# Changing a nanobody against an ArsR-type protein

The target is an HTH arsR-type domain-containing protein from Bacteroidota, or possibly one domain of it.

Target sequence: MKSINLNSEDLHTAASMLKVLGHPIRILIIELLDESSKMSVTEIFKALKIEQAIASHHLNTLKNKRILISERVGKNTYYSVSNL

Starting nanobody, numbered sequentially along the chain: EVQLQASGGGLVQAGGSLRLSCAASRSISSILRMGWYRQAPGKQRELVASILITGYLYYPDSVKGRFAISRDNAENTVYLQMNSLKPEDTAVYYCNTITGGGRSFWGQGTQVTVSS

Structure prediction before any mutation:
């Protein structure tokens, strides 16, 4: 079996992702975006039945950790899972 | 350790229907998402239906309008109603749950075979 060789930055990133994914709302966001390749903030907070501010907070957390990326299309901001 | 059991598969003629069920061996607290997946020989496993704790439903285009996922919270059971079955739906079907702690549980699969 070939061992995985991870540098210290990769290990820190993996540990940070595990912390972030320990929150129920962030888990649900990831599952939604895995199913529906991209979604707007409005679609996300409606699907999760949470307030927009709460959804935006968790989405920004996931974006700052590079788990998600965002794209503005017209008046809407869309999120999707990062390729990384 | 929680075990999921998928059942209800079998052989059915094209155009027919089947109802799959998935039950947990023990009560599972904090279920966030339940889903049905399928895998045909030589193909990657694919999602065919999911339901979030919020009631949000997802179906890929390949089964939308033909498949319906539902949940019976009293019996801790999830169902997949499959209608208008096609030979392309032939696969092993699996159920999955994701909990509040991020743990994922998979069931043993049940074979669905749709003859032309």
């Amino acid at each position: 079996m070939k061992s995985i060789n991870l540098n210290s930055e990769d290990l820190h990133t993996a540990a940070s992702m595990l912390k972030v994914l320990g929150h129920p709302i962030r888990i649900l966001i990831i599952e939604l975006l895995d199913e529906s390749s991209k979604m707007s903030v409005t679609e996300i907070f409606k699907a999760l039945k949470i307030e927009q501010a709460i959804a935006s907070h968790h989405l920004n957390t996931l974006k700052n950790k590079r788990i998600l990326i965002s794209e503005r299309v017209g008046k809407n901001t869309y999120y999707s899972v990062s390729n990384l | 350790e929680v075990q999921l059991q998928a059942s209800g598969g079998g052989l059915v003629q094209a155009g027919g229907s089947l109802r799959l069920s998935c039950a947990a061996s023990r009560s599972i607290s904090s279920i966030l998402r339940m889903g049905w997946y399928r895998q045909a020989p030589g193909k990657q496993r694919e999602l065919v239906a999911s339901i979030l704790i919020t009631g949000y439903l997802y179906y890929p285009d390949s089964v939308k309008g033909r498949f319906a996922i539902s949940r019976d919270n009293a019996e801790n059971t999830v169902y997949l109603q499959m209608n208008s079955l096609k030979p392309e739906d032939t696969a092993v079907y699996y159920c999955n749950t994701i909990t509040g702690g991020g743990r994922s549980f998979w069931g043993q699969g049940t074979q669905v075979t749709v003859s032309s």

All structures here are predicted, and every binding outcome is computed from them rather than measured.

1. Is tryptophan in place of the nanobody's Gly100, with histidine in place of Gly101, affinity-enhancing, affinity-reducing or affinity-neutral? Prediction: strongly affinity-reducing. In the starting design, our first baseline, these CDR3 glycines only graze the target around Pro24 and Ile27. The candidate has no reliable pose. Two rings may crowd the loop, but neither can be blamed individually.

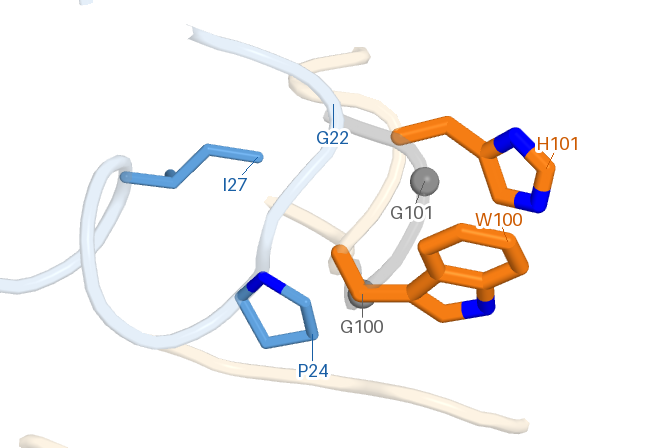
Trp100 and His101 with target Gly22, Pro24 and Ile27; close-ups show old side chains in gray, new ones in orange and target residues in blue. Only one of the repeated predictions is pictured each time, with dashes for its possible hydrogen bonds; the discussion ignores those that don't recur across predictions.

2. Does lysine in place of Arg33, in CDR1, help or hurt? Prediction: it helps. Both side chains are positive, lie against target Glu31 and form salt bridges with Glu31 and Glu35. The nanobody's neighbouring Leu32 gains contact with target Leu28, so the slimmer lysine may let the loop settle more snugly. This becomes the baseline.

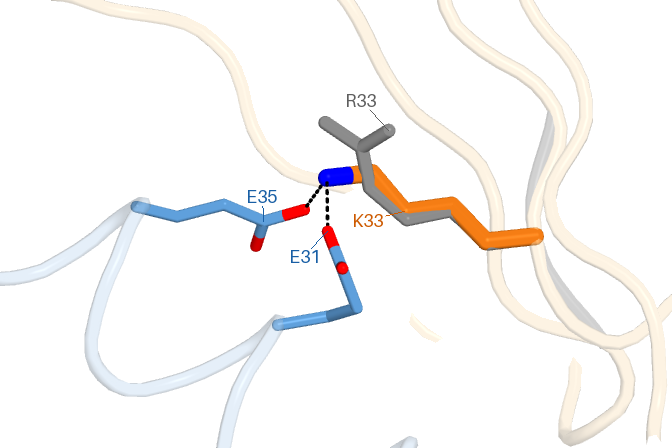
Lysine in place of Arg33, with target Glu31 and Glu35.

3. Compared with the baseline, does tryptophan in place of Tyr56 improve binding? Prediction: no, binding declines. Either ring in this CDR2 position rests on target Leu32 and Ala47. The nanobody's Ile53 gains packing against target Leu28, but its Tyr58 loses a hydrogen bond to the backbone of target Glu35. The larger ring may unsettle its neighbours.

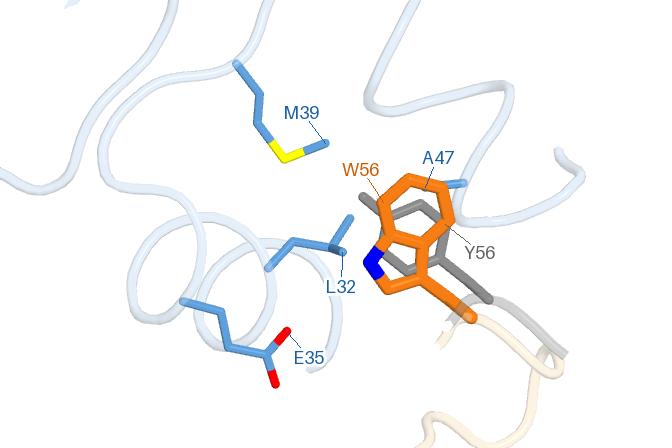
Tryptophan in place of Tyr56, with target Leu32, Glu35, Met39 and Ala47.

4. How should we categorise tyrosine in place of Leu52, in CDR2? Prediction: affinity-enhancing. Leucine packs against target Leu28 and Leu32. Tyrosine keeps both, extends to Glu31 and Glu35, and hydrogen-bonds to Glu35 and the backbone of Glu31 and Leu32. A nonpolar ring with a polar tip seems well suited to this mixed stretch of target helix. Tyr52 joins Lys33 in the baseline.

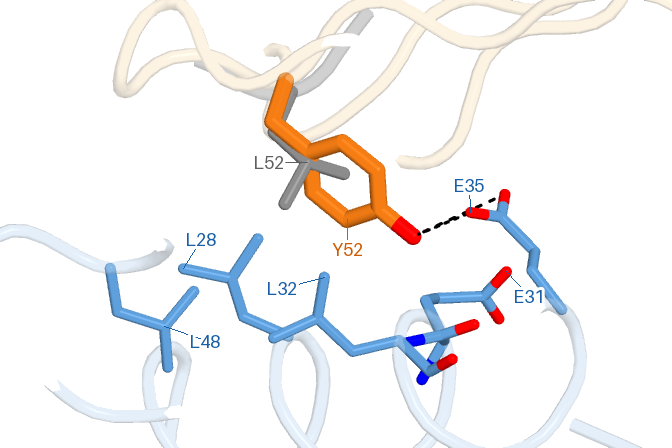
Tyrosine in place of Leu52, with target Leu28, Glu31, Leu32, Glu35 and Leu48.

5. Does aspartate in place of the nanobody's Leu32, with tyrosine in place of Ile98, help or hurt? Prediction: it hurts badly. In the baseline, Leu32 covers target Pro24, Ile27 and Leu28, while Ile98 in CDR3 leans on target Glu31. The candidate finds no convincing pose. A charge on that hydrophobic patch is a plausible cause, though the tyrosine could also contribute.

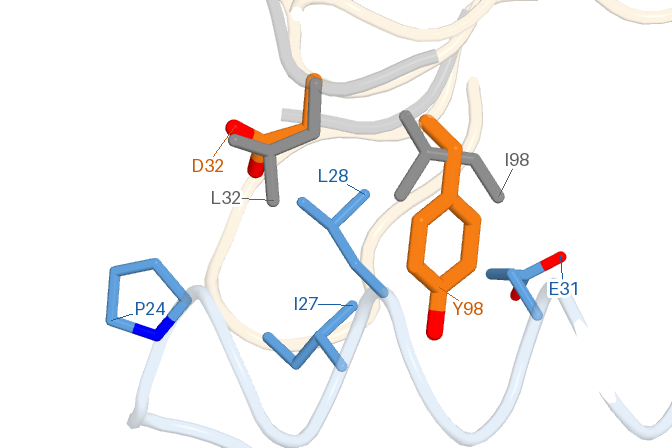
Asp32 and Tyr98 with target Pro24, Ile27, Leu28 and Glu31.

6. Is binding improved by tryptophan in place of the nanobody's Leu32 and glycine in place of Tyr56? Prediction: no, it declines. Trp32 keeps target Pro24 and Ile27 but misses Leu28, and Gly56 gives up the ring's packing on target Leu32 and Ala47.

The pose shifts, bringing the nanobody's Tyr37 into a hydrogen bond with target Glu35 and its Tyr52 against target Leu48. However, Lys33 and Ser50 lose their bonds to Glu35, and Tyr52 loses its bond to the Glu31 backbone. The new contacts apparently fail to compensate.

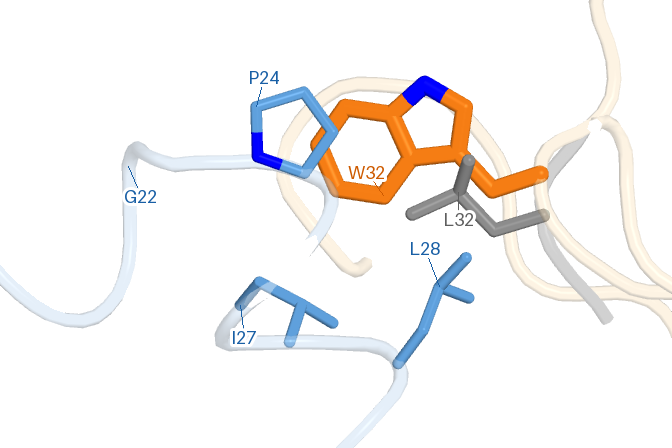
Tryptophan in place of the nanobody's Leu32, with target Gly22, Pro24, Ile27 and Leu28.

7. Which category fits alanine in place of Tyr52, with valine in place of Ile53? Prediction: strongly affinity-reducing. Alanine loses all of the tyrosine's hydrogen bonds and only skims target Leu28. Position 53 brushes that leucine both before and after. The missing tyrosine is the likelier cause, although this pair does not isolate it.

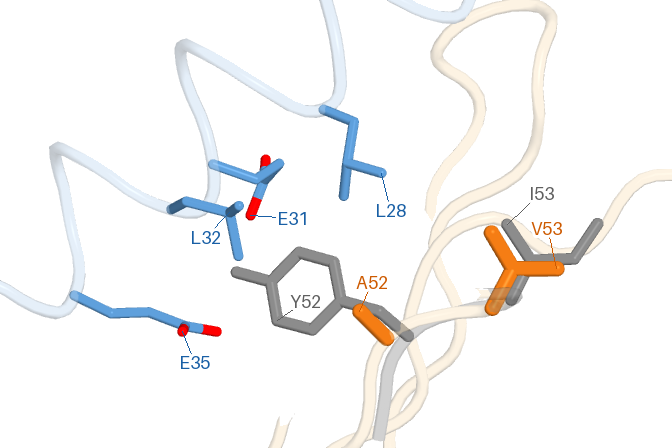
Ala52 and Val53 with target Leu28, Glu31, Leu32 and Glu35.

8. Does asparagine in place of Thr54, in CDR2, help or hurt? Prediction: it hurts greatly. Threonine hydrogen-bonds to the backbone of target Ala47, nestles against Leu48 and Lys49, and bonds to Lys49 through its own backbone. With asparagine, no dependable pose emerges. Being polar is apparently not enough here, and reach and shape probably matter too.

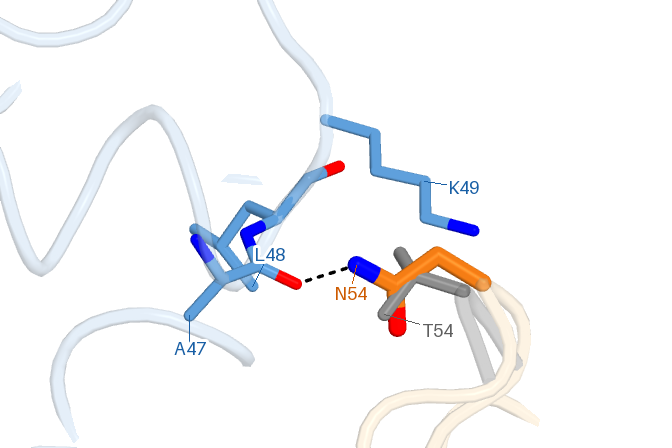
Asparagine in place of Thr54, with target Ala47, Leu48 and Lys49.

9. Against the baseline, does tyrosine in place of Gly100 improve binding? Prediction: no, binding is on a par. Glycine grazes target Pro24 and Ile27, whereas tyrosine rests on Pro24. A ring evidently fits, but the extra contact brings no clear benefit, so the baseline stays.

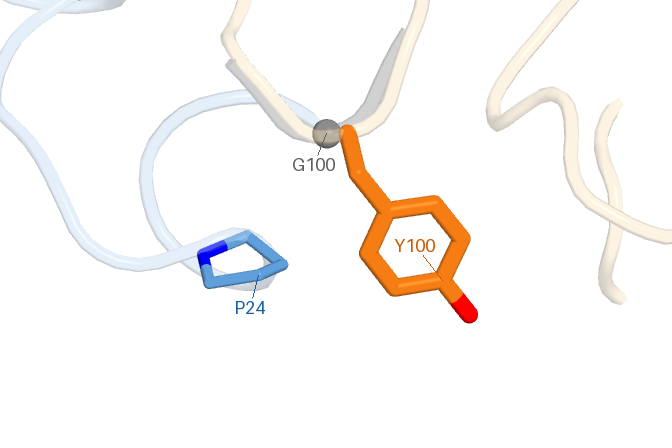
Tyrosine in place of Gly100, with target Pro24.

10. Is threonine in place of Ser50, in CDR2, affinity-enhancing, affinity-reducing or affinity-neutral? Prediction: affinity-reducing. Both residues hydrogen-bond to target Glu35, and threonine also packs against it. The contacts alone do not explain the decline, though the added methyl may crowd a glutamate that already has several partners.

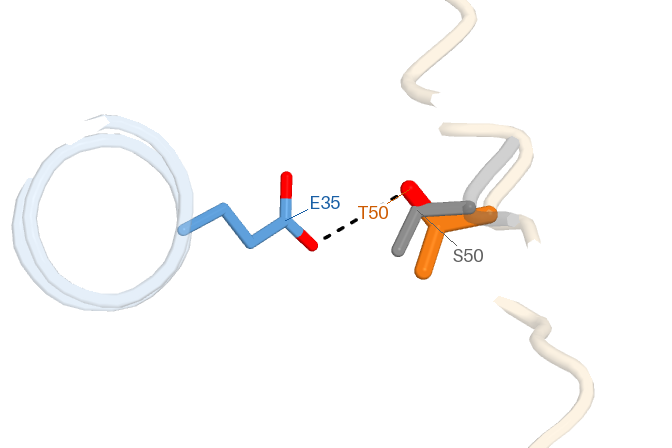
Threonine in place of Ser50, with target Glu35.

11. Does tryptophan in place of Thr54, with arginine in place of Gly101, help or hurt? Prediction: it hurts severely. No trustworthy pose remains. Tryptophan removes the small hydroxyl-bearing side chain beside target Ala47, while arginine adds bulk and charge where glycine just reaches target Ile27. Either could be responsible.

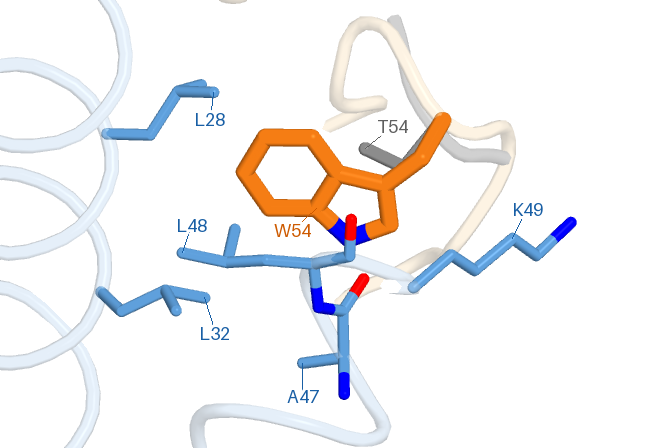
Tryptophan in place of Thr54, laid onto the baseline pose, with target Leu28, Leu32, Ala47, Leu48 and Lys49.

12. Does valine in place of Thr54 bind better than the baseline? Prediction: no, binding declines sharply. Valine has nearly threonine's shape, with a methyl instead of the hydroxyl. It keeps the contact with target Leu48 and the backbone hydrogen bond to Lys49, but loses the bond to Ala47 and the packing on Lys49. Together with the asparagine result, this suggests that the site needs a precisely placed hydroxyl.

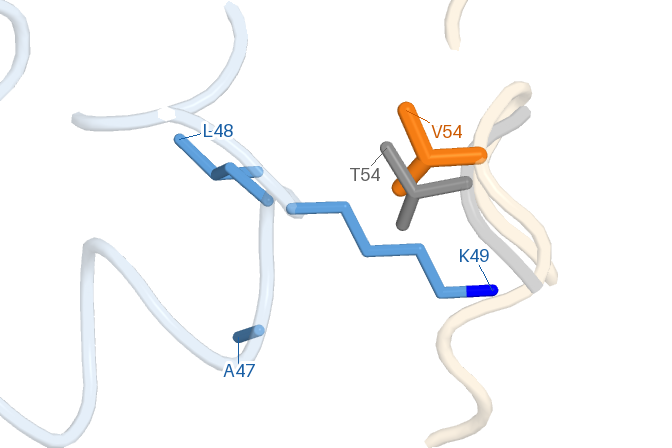
Valine in place of Thr54, with target Ala47, Leu48 and Lys49.

13. How should we categorise tyrosine in place of Lys33, with leucine in place of Gly102? Prediction: strongly affinity-reducing. The candidate's pose is too uncertain to read. Tyrosine cannot form lysine's salt bridges with target Glu31 and Glu35, and leucine enlarges a CDR3 residue that only skims target Ile27. Losing the charge is a plausible but unproven cause.

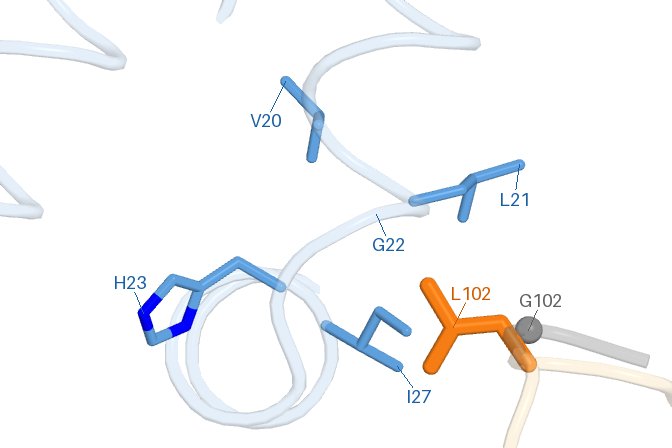
Leucine in place of Gly102, laid onto the baseline pose, with target Val20, Leu21, Gly22, His23 and Ile27.

14. Does tryptophan in place of Tyr52 help or hurt? Prediction: it hurts a great deal. Tyrosine contacts target Leu28, Glu31, Leu32 and Glu35, while tryptophan yields no credible pose. The wider ring lacks the hydroxyl and may not fit. Since leucine also does less well, tyrosine's particular shape and hydrogen bonding seem to count for more than bulk.

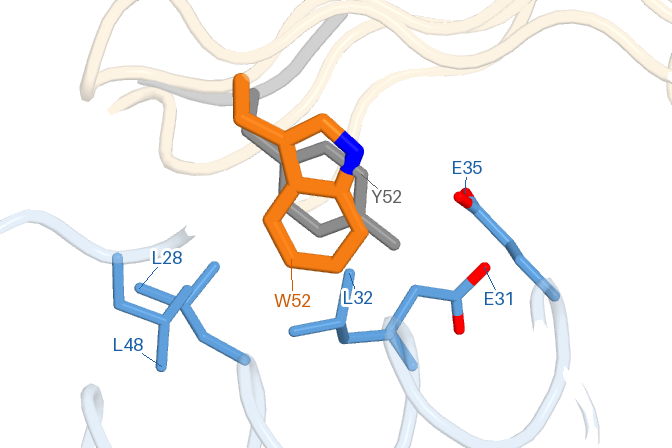
Tryptophan in place of Tyr52, with target Leu28, Glu31, Leu32, Glu35 and Leu48.

15. With Tyr52 now in the baseline, does tryptophan in place of Tyr56 improve binding? Prediction: no, it declines. Both rings again lie on target Leu32 and Ala47. This time Tyr58 keeps its hydrogen bond, so losing that bond cannot be the whole explanation for the earlier result. The contacts leave the preference for tyrosine unexplained.

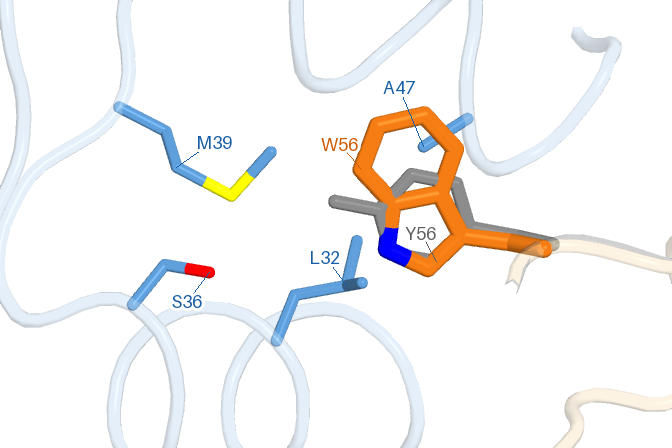
Tryptophan in place of Tyr56, with target Leu32, Ser36, Met39 and Ala47.

16. Which category fits asparagine in place of Thr54, with alanine in place of Gly102? Prediction: strongly affinity-reducing. No reliable pose preserves threonine's hold on target Ala47, Leu48 and Lys49. Asparagine alone has the same effect, so we learn little about alanine near target Ile27, except that it offers no rescue.

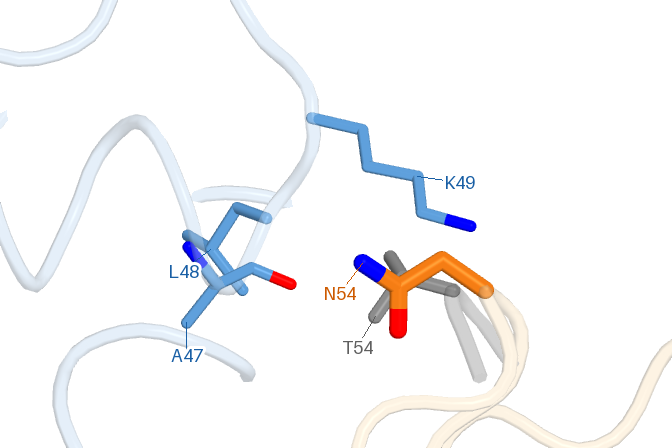
Asparagine in place of Thr54, laid onto the baseline pose, with target Ala47, Leu48 and Lys49.

17. Does aspartate in place of Gly100 help or hurt? Prediction: neither. Like glycine, aspartate only brushes target Pro24 and Ile27, and it adds a faint touch on Leu21. Such loose contact may be why this position accepts both a charge and a ring. The baseline is unchanged.

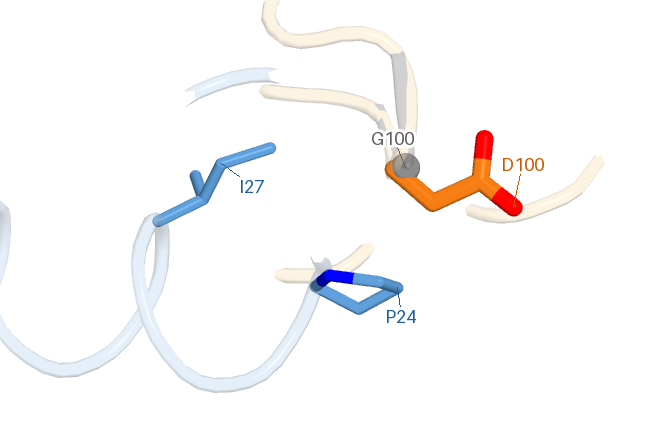
Aspartate in place of Gly100, with target Pro24 and Ile27.

18. Compared with the baseline, is binding improved by aspartate in place of Thr99 and glutamate in place of Gly100? Prediction: yes, binding improves. Thr99 grazes target Ile27, while Asp99 makes no consistent contact. Glu100 skims target Pro24 and Ile27 much as glycine does, and the nanobody's Thr54 stops packing against target Lys49. These contacts do not account for the gain, and neither change can take sole credit. Both enter the baseline.

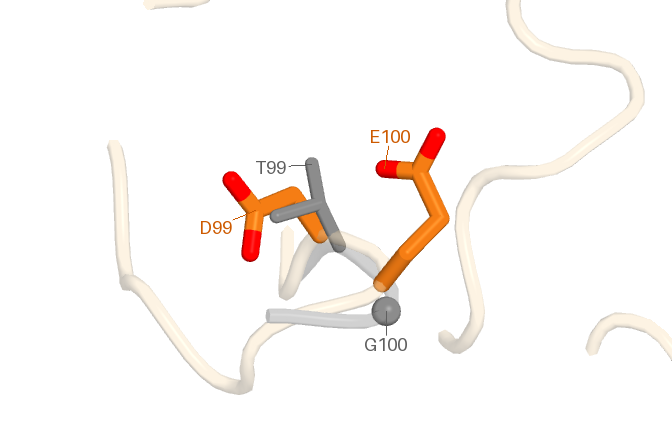
Aspartate in place of Thr99 and glutamate in place of Gly100, with no target residue near enough to draw.

The best design overall carries Lys33, Tyr52, Asp99 and Glu100. Its interface is modelled with confidence, and its predicted binding is far better than the starting nanobody's.

Final sequence: EVQLQASGGGLVQAGGSLRLSCAASRSISSILKMGWYRQAPGKQRELVASIYITGYLYYPDSVKGRFAISRDNAENTVYLQMNSLKPEDTAVYYCNTIDEGGRSFWGQGTQVTVSS

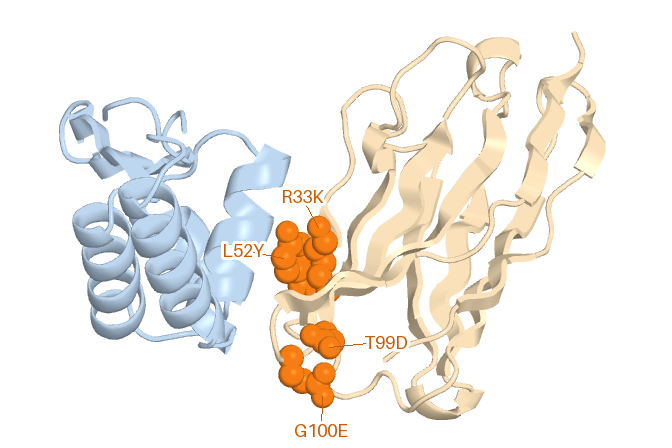
The whole final complex, with the target in pale blue, the nanobody in pale orange and the side chains that differ from the start as orange spheres.

What does this target want from a binder? The predictions favor a positive charge facing its Glu31 and Glu35, with lysine preferred to arginine at nanobody position 33. They favor tyrosine at 52, which both covers the target's helical leucines and hydrogen-bonds beside them. Small hydroxyl-bearing residues complete the core: Ser50 for target Glu35, and Thr54 for the backbone of target Ala47.

Around that core, the favored design keeps the nanobody's Leu32 on target Pro24 and Ile27, and its Ile53 on target Leu28. Tyr56 covers target Leu32 and Ala47, Ile98 meets Glu31, and Tyr58 and framework Leu47 flank Glu35. Position 100 is permissive, and an acidic pair at 99 and 100 is favored for reasons that remain unclear.

The predictions argue against tryptophan at 52 or 56, threonine at 50, and asparagine or valine at 54. Replacing the nanobody's Leu32, Ile98, Gly101 or Gly102, or removing the charge at 33, also looks risky, though that evidence comes only from paired changes.